Side-chain edits in a minibinder against phosphocarrier protein HPr

The surface of phosphocarrier protein HPr covered by this minibinder is formed by helices and their neighbouring loops. It presents two methionines, a leucine and an isoleucine, together with a histidine and several positively charged side chains. The 94-residue binder lays its first two helices across this patch. All structures and effects on binding described here are computed, and none has been measured.

The target sequence is: MKTFQYEITDPIGIHARPAGQLVKTAKAFQSKVMVEYNGKQTEATRLMSVMGMGIRHGSVVTVTVEGPDEEAAAQQLQAFFRETL

The starting binder is: SALDEAEEIMVGLLIQFEDAYYAKNAEIKRMEKRIGKREAKRKARKFYEKYLRLRMKLVKKGIAVFVAAGGKDLKKVKRIAKKILKELIKELLA

Predicted structure:
């Protein structure tokens, strides 16, 4: 299991474009990817659940990755968040 | 799959909603010359909170439409979701 935290810098939080990209990225891994915010968690592959979390600018999210490719997936997800959110 | 198509439809609608936000937010920022920096910032923050609230409403209503359709008749579902989008854009910009 790999875990990291990230503070959202996007001015309007996790909105449609980055949410769609996150879902697509997460679906490509063989690991289960969970996003947690404010006591709620969902799979990163669930677009409407991710959008429904209310993640905004300045939100700190916790990402957990568990599975056969968890190391590479976690590294790619950290890069994704830094580049997109 | 029907779920993937539903998600693509929703992404497109949410992008249209956020584009409406960006356009109005730019108008609010341009008001700075007329109403001052402090008041423009207050209006922008208030509008941002309204956008977040209505964006959540769009997500919830979209989920409800897709659930009600049971993965069927995506053309009708898309038409209903577009109507919801138009109504929420009107509310956002009101």
């Amino acid at each position: 299991m790999k875990t990291f935290q990230y503070e959202i810098t996007d001015p309007i939080g996790i909105h449609a474009r980055p949410a769609g990209q996150l879902v697509k990225t997460a679906k490509a891994f063989q690991s289960k990817v969970m996003v947690e915010y404010n006591g709620k968690q969902t799979e990163a592959t669930r677009l409407m659940s991710v959008m429904g979390m209310g993640i905004r600018h300045g939100s700190v999210v916790t990402v957990t990755v568990e599975g056969p490719d968890e190391e590479a997936a976690a590294q790619q997800l950290q890069a994704f968040f830094r580049e997109t959110l | 799959s029907a779920l993937d198509e539903a998600e693509e439809i929703m992404v497109g609608l949410l992008i249209q909603f956020e584009d409406a936000y960006y356009a109005k937010n730019a108008e609010i920022k341009r008001m700075e010359k007329r109403i001052g920096k402090r008041e423009a910032k207050r209006k922008a923050r208030k509008f941002y909170e309204k956008y977040l609230r209505l964006r959540m409403k769009l997500v919830k209503k979209g989920i409800a439409v897709f659930v009600a359709a049971g993965g069927k008749d995506l053309k009708k579902v898309k038409r209903i979701a577009k109507k919801i989008l138009k109504e929420l854009i009107k509310e956002l910009l009101a």

Each step makes one edit to the current lead, meaning the best design so far, and is compared with it. The starting binder holds that role at first.

The first step, p.Glu18Ile, replaces a helix 1 glutamate that lies against target His15, hydrogen-bonds to it and forms a salt bridge with target Arg17. Predicted affinity is far lower. The variant cannot be placed reliably on HPr, but isoleucine can supply neither polar interaction, which may explain the loss.

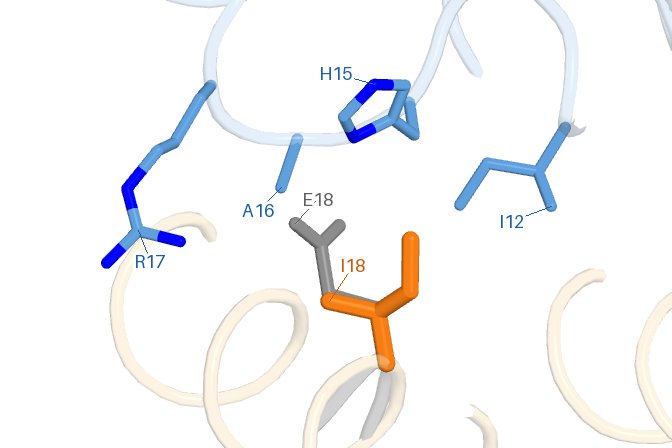
The p.Glu18Ile variant is laid onto the earlier design's pose, with the old side chain gray, the new one orange and target Ile12, His15, Ala16 and Arg17 blue. Throughout, dashed lines are the polar contacts of just the one model drawn; some don't hold up in repeat predictions, and the text doesn't count them.

With p.Glu18Ser, the same partner of target His15 and Arg17 becomes a small polar residue. This variant scores below the current lead. Its binding geometry is also uncertain, and the result suggests that a short hydroxyl group cannot stand in for the carboxylate.

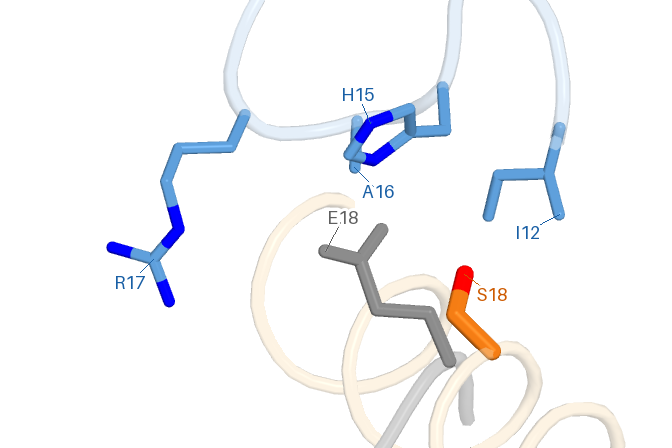
The p.Glu18Ser edit is shown with target Ile12, His15, Ala16 and Arg17.

In helix 2, p.Arg55Glu reverses the charge of a residue that hydrogen-bonds to the backbone of target Ile12 and rests against target His15 and Met51. The ranking is about the same. Glu55 keeps only the Met51 contact, while binder Leu14 leaves target Ala16 and binder Glu49 loses its salt bridge to target Arg56. A new bridge from binder Asp19 to target Arg17 may compensate.

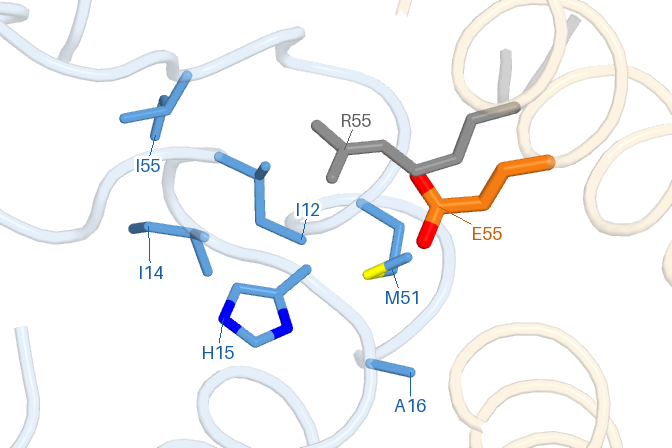
The p.Arg55Glu edit appears among target Ile12, Ile14, His15, Ala16, Met51 and Ile55.

The edit p.Asp4Glu lengthens an acid early in helix 1 that pairs with target Lys27. Predicted affinity hardly moves. Glu4 holds no lasting target contact, so this salt bridge seems dispensable. Elsewhere, binder Tyr48 reaches target Arg56 and binder Arg55 parts from target His15.

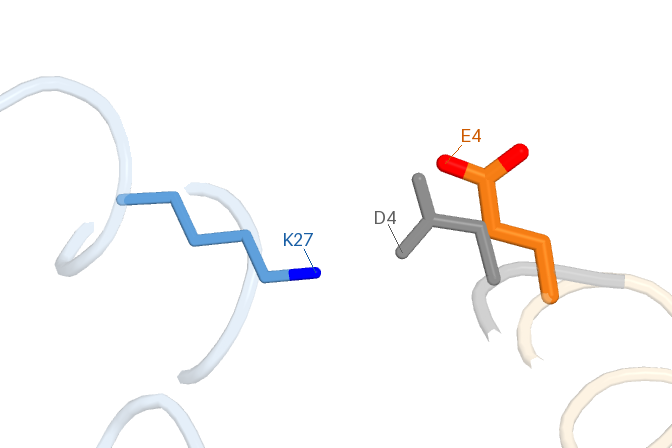
The p.Asp4Glu edit is drawn beside target Lys27.

Next, p.Tyr51Ser removes a helix 2 ring that leans on target Ile12. The variant scores about level with the current lead. Ser51 makes no persistent contact, and binder Met56 picks up target Gly54. The other binder tyrosines around Ile12 may cover it well enough.

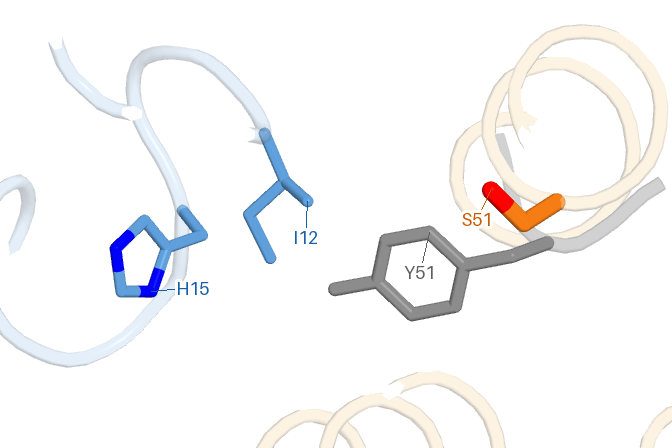
Target Ile12 and His15 accompany the p.Tyr51Ser edit.

The edit p.Leu14Val shortens a helix 1 side chain that sits against target Ala16 and Met51. The result is a poorer predicted binder. No dependable model of the complex emerges, but valine plausibly reaches this nonpolar patch less well, and its branching near the backbone is less suited to a helix.

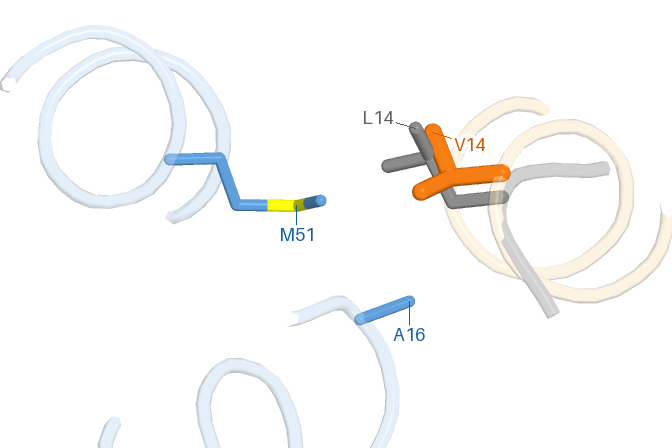
The p.Leu14Val edit is shown with target Ala16 and Met51.

With p.Ala6Phe, an aromatic ring replaces a helix 1 alanine that has no regular contact with HPr. Predicted affinity is higher, and this variant becomes the current lead. Phe6 lies against target Met48, although binder Leu14 loses target Ala16. The ring probably helps bury the methionine, whose flexible, sulfur-containing side chain pairs well with aromatic groups.

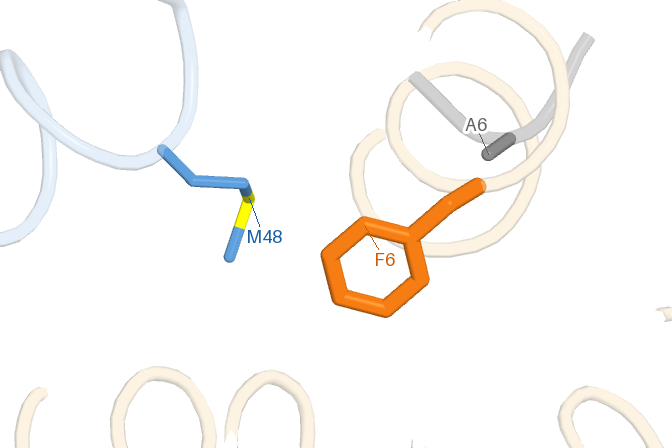
The p.Ala6Phe edit is drawn beside target Met48.

The next step, p.Glu18Arg, reverses the charge of the glutamate, which now engages the backbone of target Ala16 as well as target His15 and Arg17. It ranks worse. Arg18 touches target Ile12 and His15 but brings its positive charge close to Arg17, a likely source of repulsion. Binder Leu14 regains target Ala16, while binder Ile15 and Val59 lose target Arg17 and Met48, respectively.

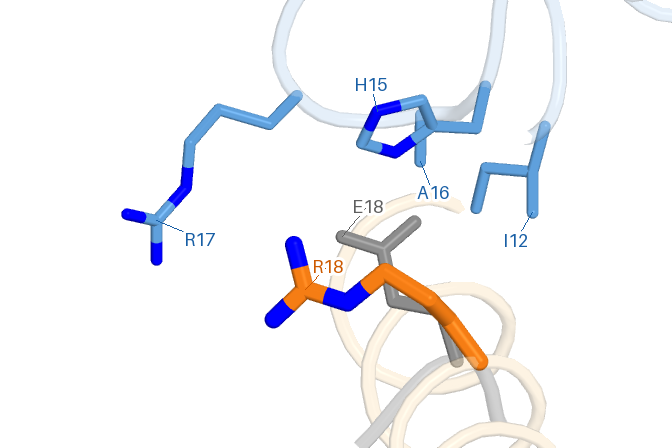
The p.Glu18Arg edit appears among target Ile12, His15, Ala16 and Arg17.

In p.Tyr21Glu, an acid replaces a helix 1 tyrosine resting on target Ile12. The variant scores far below the current lead. Its placement on HPr is unresolved, but exchanging a broad ring for a charge beside a hydrophobic residue would be expected to be costly.

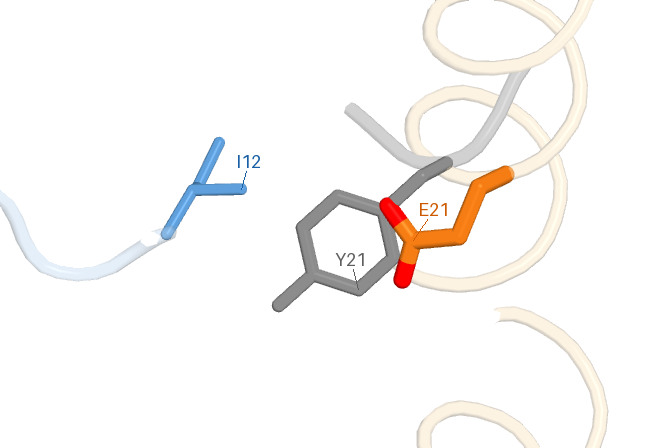
The p.Tyr21Glu edit is shown with target Ile12.

One position along, p.Tyr22Asp puts an acid in place of another tyrosine that touches target Ile12. Predicted affinity is essentially unchanged. Asp22 has no stable target partner, and binder Tyr51 also loses Ile12. The rings around this isoleucine therefore appear unequal in importance, though contacts alone do not show why.

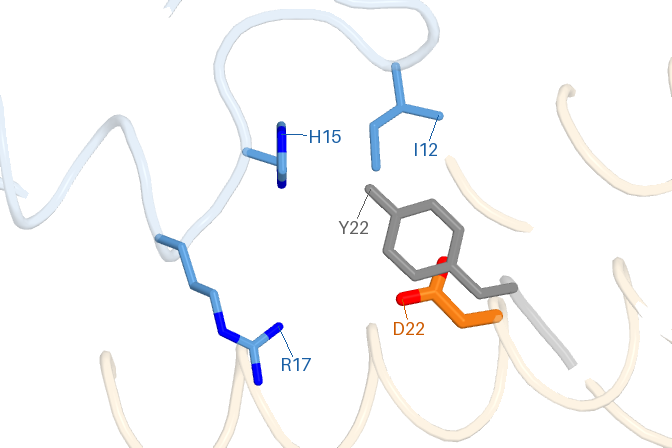
Target Ile12, His15 and Arg17 accompany the p.Tyr22Asp edit.

The edit p.Glu7Tyr replaces a helix 1 glutamate that lies on target Leu47 and hydrogen-bonds to its backbone. This gives a poorer predicted binder. Tyr7 touches target Leu47 and Met48 without the hydrogen bond, and binder Phe6 loses Met48. The two rings may compete for the methionine, and removing the negative charge may add to the cost.

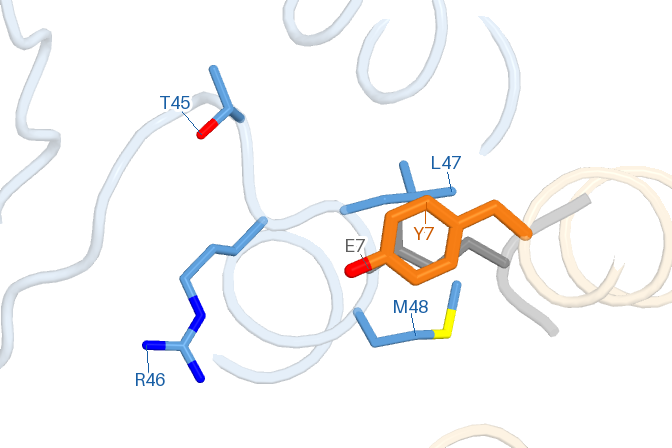
The p.Glu7Tyr edit is drawn with target Thr45, Arg46, Leu47 and Met48.

With p.Glu18Asp, the acid that engages target His15, Ala16 and Arg17 becomes one methylene shorter. Predicted affinity is far higher, and the edit joins Phe6 in the current lead. Asp18 retains only the hydrogen bond to target His15, so the contacts do not explain the gain. Possibly the shorter side chain presents its carboxylate with less strain or less loss of flexibility.

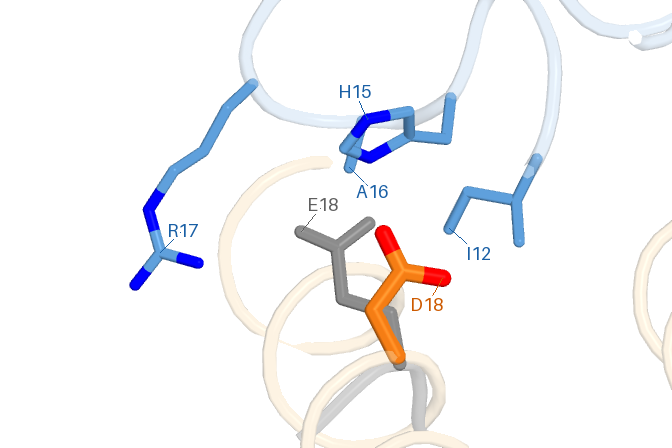
The p.Glu18Asp edit is shown with target Ile12, His15, Ala16 and Arg17.

Near the start of helix 1, p.Leu3Lys changes a leucine that rests against target Arg46. The variant ranks worse. Lys3 keeps no regular contact with HPr, probably because a positive side chain is a poor neighbour for arginine, whereas leucine can lie along its hydrocarbon portion.

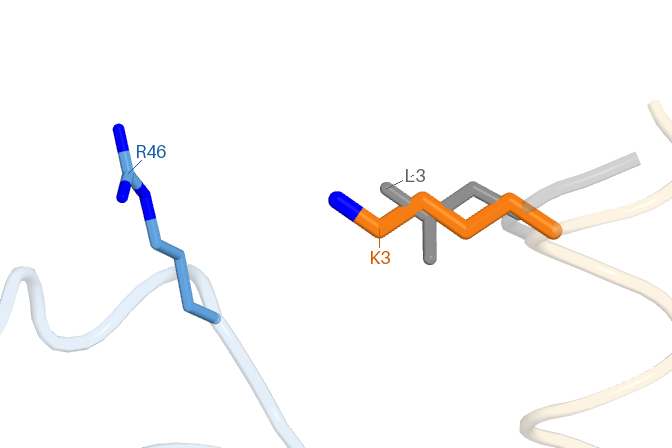
The p.Leu3Lys edit is drawn beside target Arg46.

The edit p.Arg55Phe replaces the arginine that meets target His15, Met51 and the backbone of Ile12. Predicted affinity is far lower. Phe55 still touches His15 and Met51 but cannot make the backbone hydrogen bond. Binder Met56 gains target Gly54, yet binder Asp4 loses its bridge to target Lys27, binder Glu7 its hydrogen bond to target Leu47, and binder Val59 its contact with target Met51. Since glutamate also gives up the Ile12 bond and is tolerated in an earlier lead, the likelier cause is a rigid ring disturbing how the binder sits.

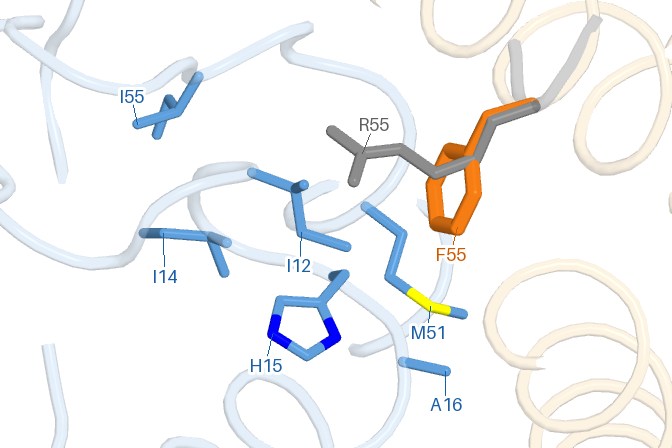
The p.Arg55Phe edit appears among target Ile12, Ile14, His15, Ala16, Met51 and Ile55.

In p.Asp18Ile, a nonpolar residue replaces the aspartate hydrogen-bonded to target His15. The variant ranks far worse. Ile18 lies against target Ile12 and His15 without that bond, again pointing to a need for a carboxylate. Binder Arg55 leaves His15 and shifts its backbone bond from target Ile12 to Ile14, binder Tyr48 bonds to the Ile12 backbone, and binder Val11 loses target Leu47.

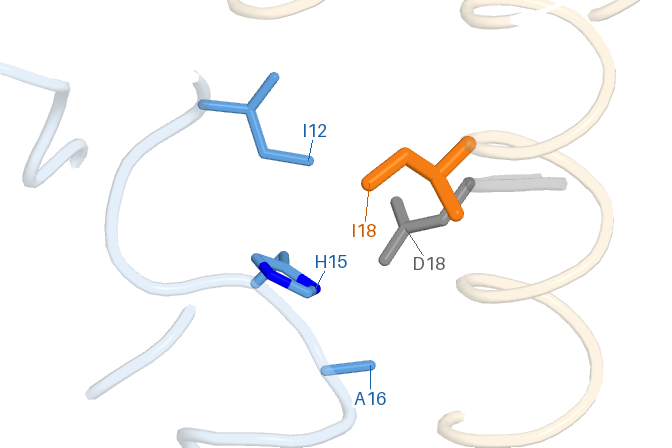
Target Ile12, His15 and Ala16 accompany the p.Asp18Ile edit.

Next, p.Glu7Lys reverses the charge of a glutamate that now forms a salt bridge with target Arg46 alongside its contacts with target Leu47. It scores far below the current lead. Lys7 still touches Leu47 but loses both polar interactions and approaches target Lys27, suggesting repulsion in this basic region. Binder Tyr48 gains target Arg56, while binder Val59 loses target Met51.

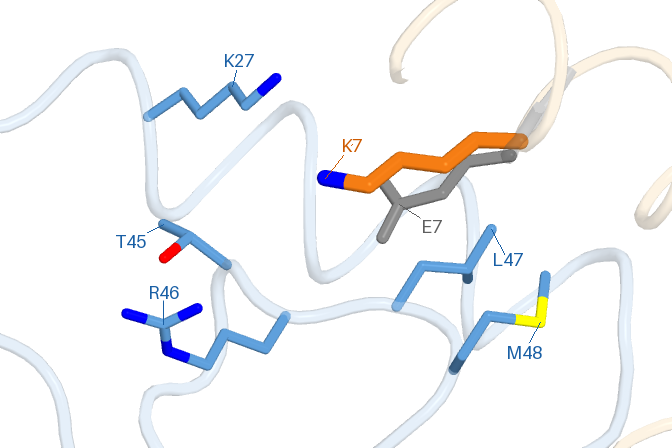
The p.Glu7Lys edit is shown with target Lys27, Thr45, Arg46, Leu47 and Met48.

The edit p.Ile15Gly removes a helix 1 side chain lying against target Arg17. Predicted affinity stays about the same. Gly15 only grazes target Ala16, and binder Arg55 adds a hydrogen bond to the backbone of target Ile55. Either the isoleucine contributes little or the new bond offsets its loss.

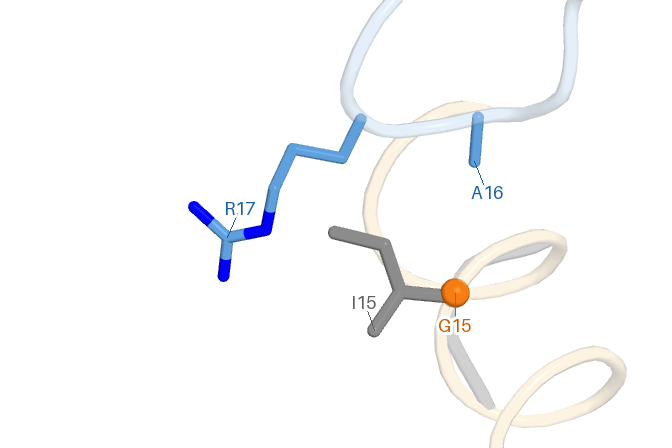
The p.Ile15Gly edit is drawn with target Ala16 and Arg17.

With p.Glu7Asp, the acid engaging target Arg46 and Leu47 is shortened. The two designs rank about equally. Asp7 touches Leu47 without the salt bridge or backbone bond, and binder Leu14 takes over from binder Val59 against target Met48. Set beside tyrosine and lysine, this suggests that negative charge matters more here than either particular bond.

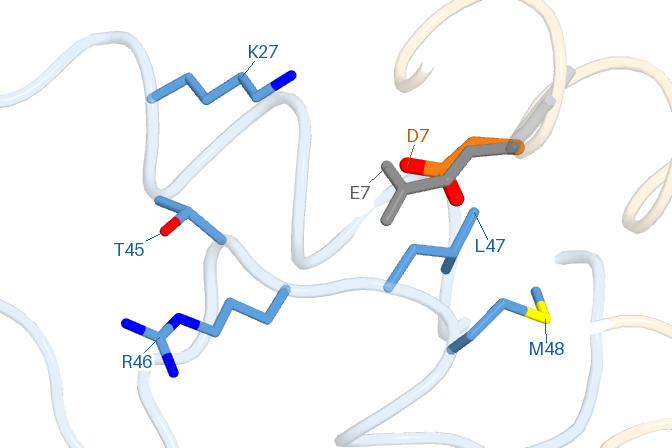
The p.Glu7Asp edit appears among target Lys27, Thr45, Arg46, Leu47 and Met48.

In helix 2, p.Tyr48Leu exchanges a tyrosine on target Ile12 for a smaller nonpolar residue. The variant is a better predicted binder and becomes the current lead. Leu48 merely brushes target Pro11 and Ile12, and binder Leu52 loses target Arg56. However, binder Glu7 and Asp18 gain hydrogen bonds to the backbones of target Met48 and Ala16, respectively, and binder Val11 reaches Ala16. Less bulk at the target loop may let helix 1 settle more closely.

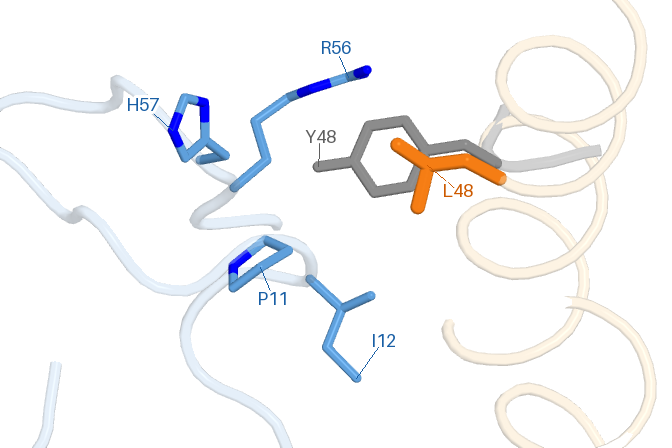
The p.Tyr48Leu edit is shown with target Pro11, Ile12, Arg56 and His57.

The best design overall carries p.Ala6Phe, p.Glu18Asp and p.Tyr48Leu. It ranks far better than the start, and its interface is modelled with confidence.

Its sequence is: SALDEFEEIMVGLLIQFDDAYYAKNAEIKRMEKRIGKREAKRKARKFLEKYLRLRMKLVKKGIAVFVAAGGKDLKKVKRIAKKILKELIKELLA

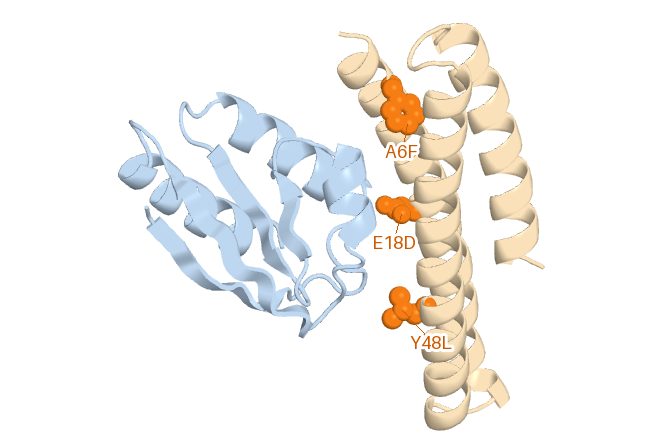
The whole final complex shows the target in pale blue and the binder in pale orange, with Phe6, Asp18 and Leu48 as orange spheres.

The predictions favor a binder that covers the nonpolar residues of HPr and places acids on either side of them. In the best design, binder Phe6, Met10, Val59 and Ile63 surround target Met48, though only position 6 is varied among these. Leucine is preferred to valine at binder position 14, against target Met51, and tyrosine to glutamate at position 21, against target Ile12. Binder position 18 calls for a carboxylate facing target His15, preferably aspartate, while position 7 accepts either acid near target Arg46 and Leu47. At binder position 48, leucine is favored over the bulkier tyrosine.

Binder positions 4, 15, 22 and 51 each tolerate the single edit tried, as position 55 tolerates glutamate, so a modelled contact need not be an important one. The predictions argue against positive charge at binder positions 3, 7 and 18, all near basic target residues, against uncharged replacements for the acids at 7 and 18, and against phenylalanine at 55.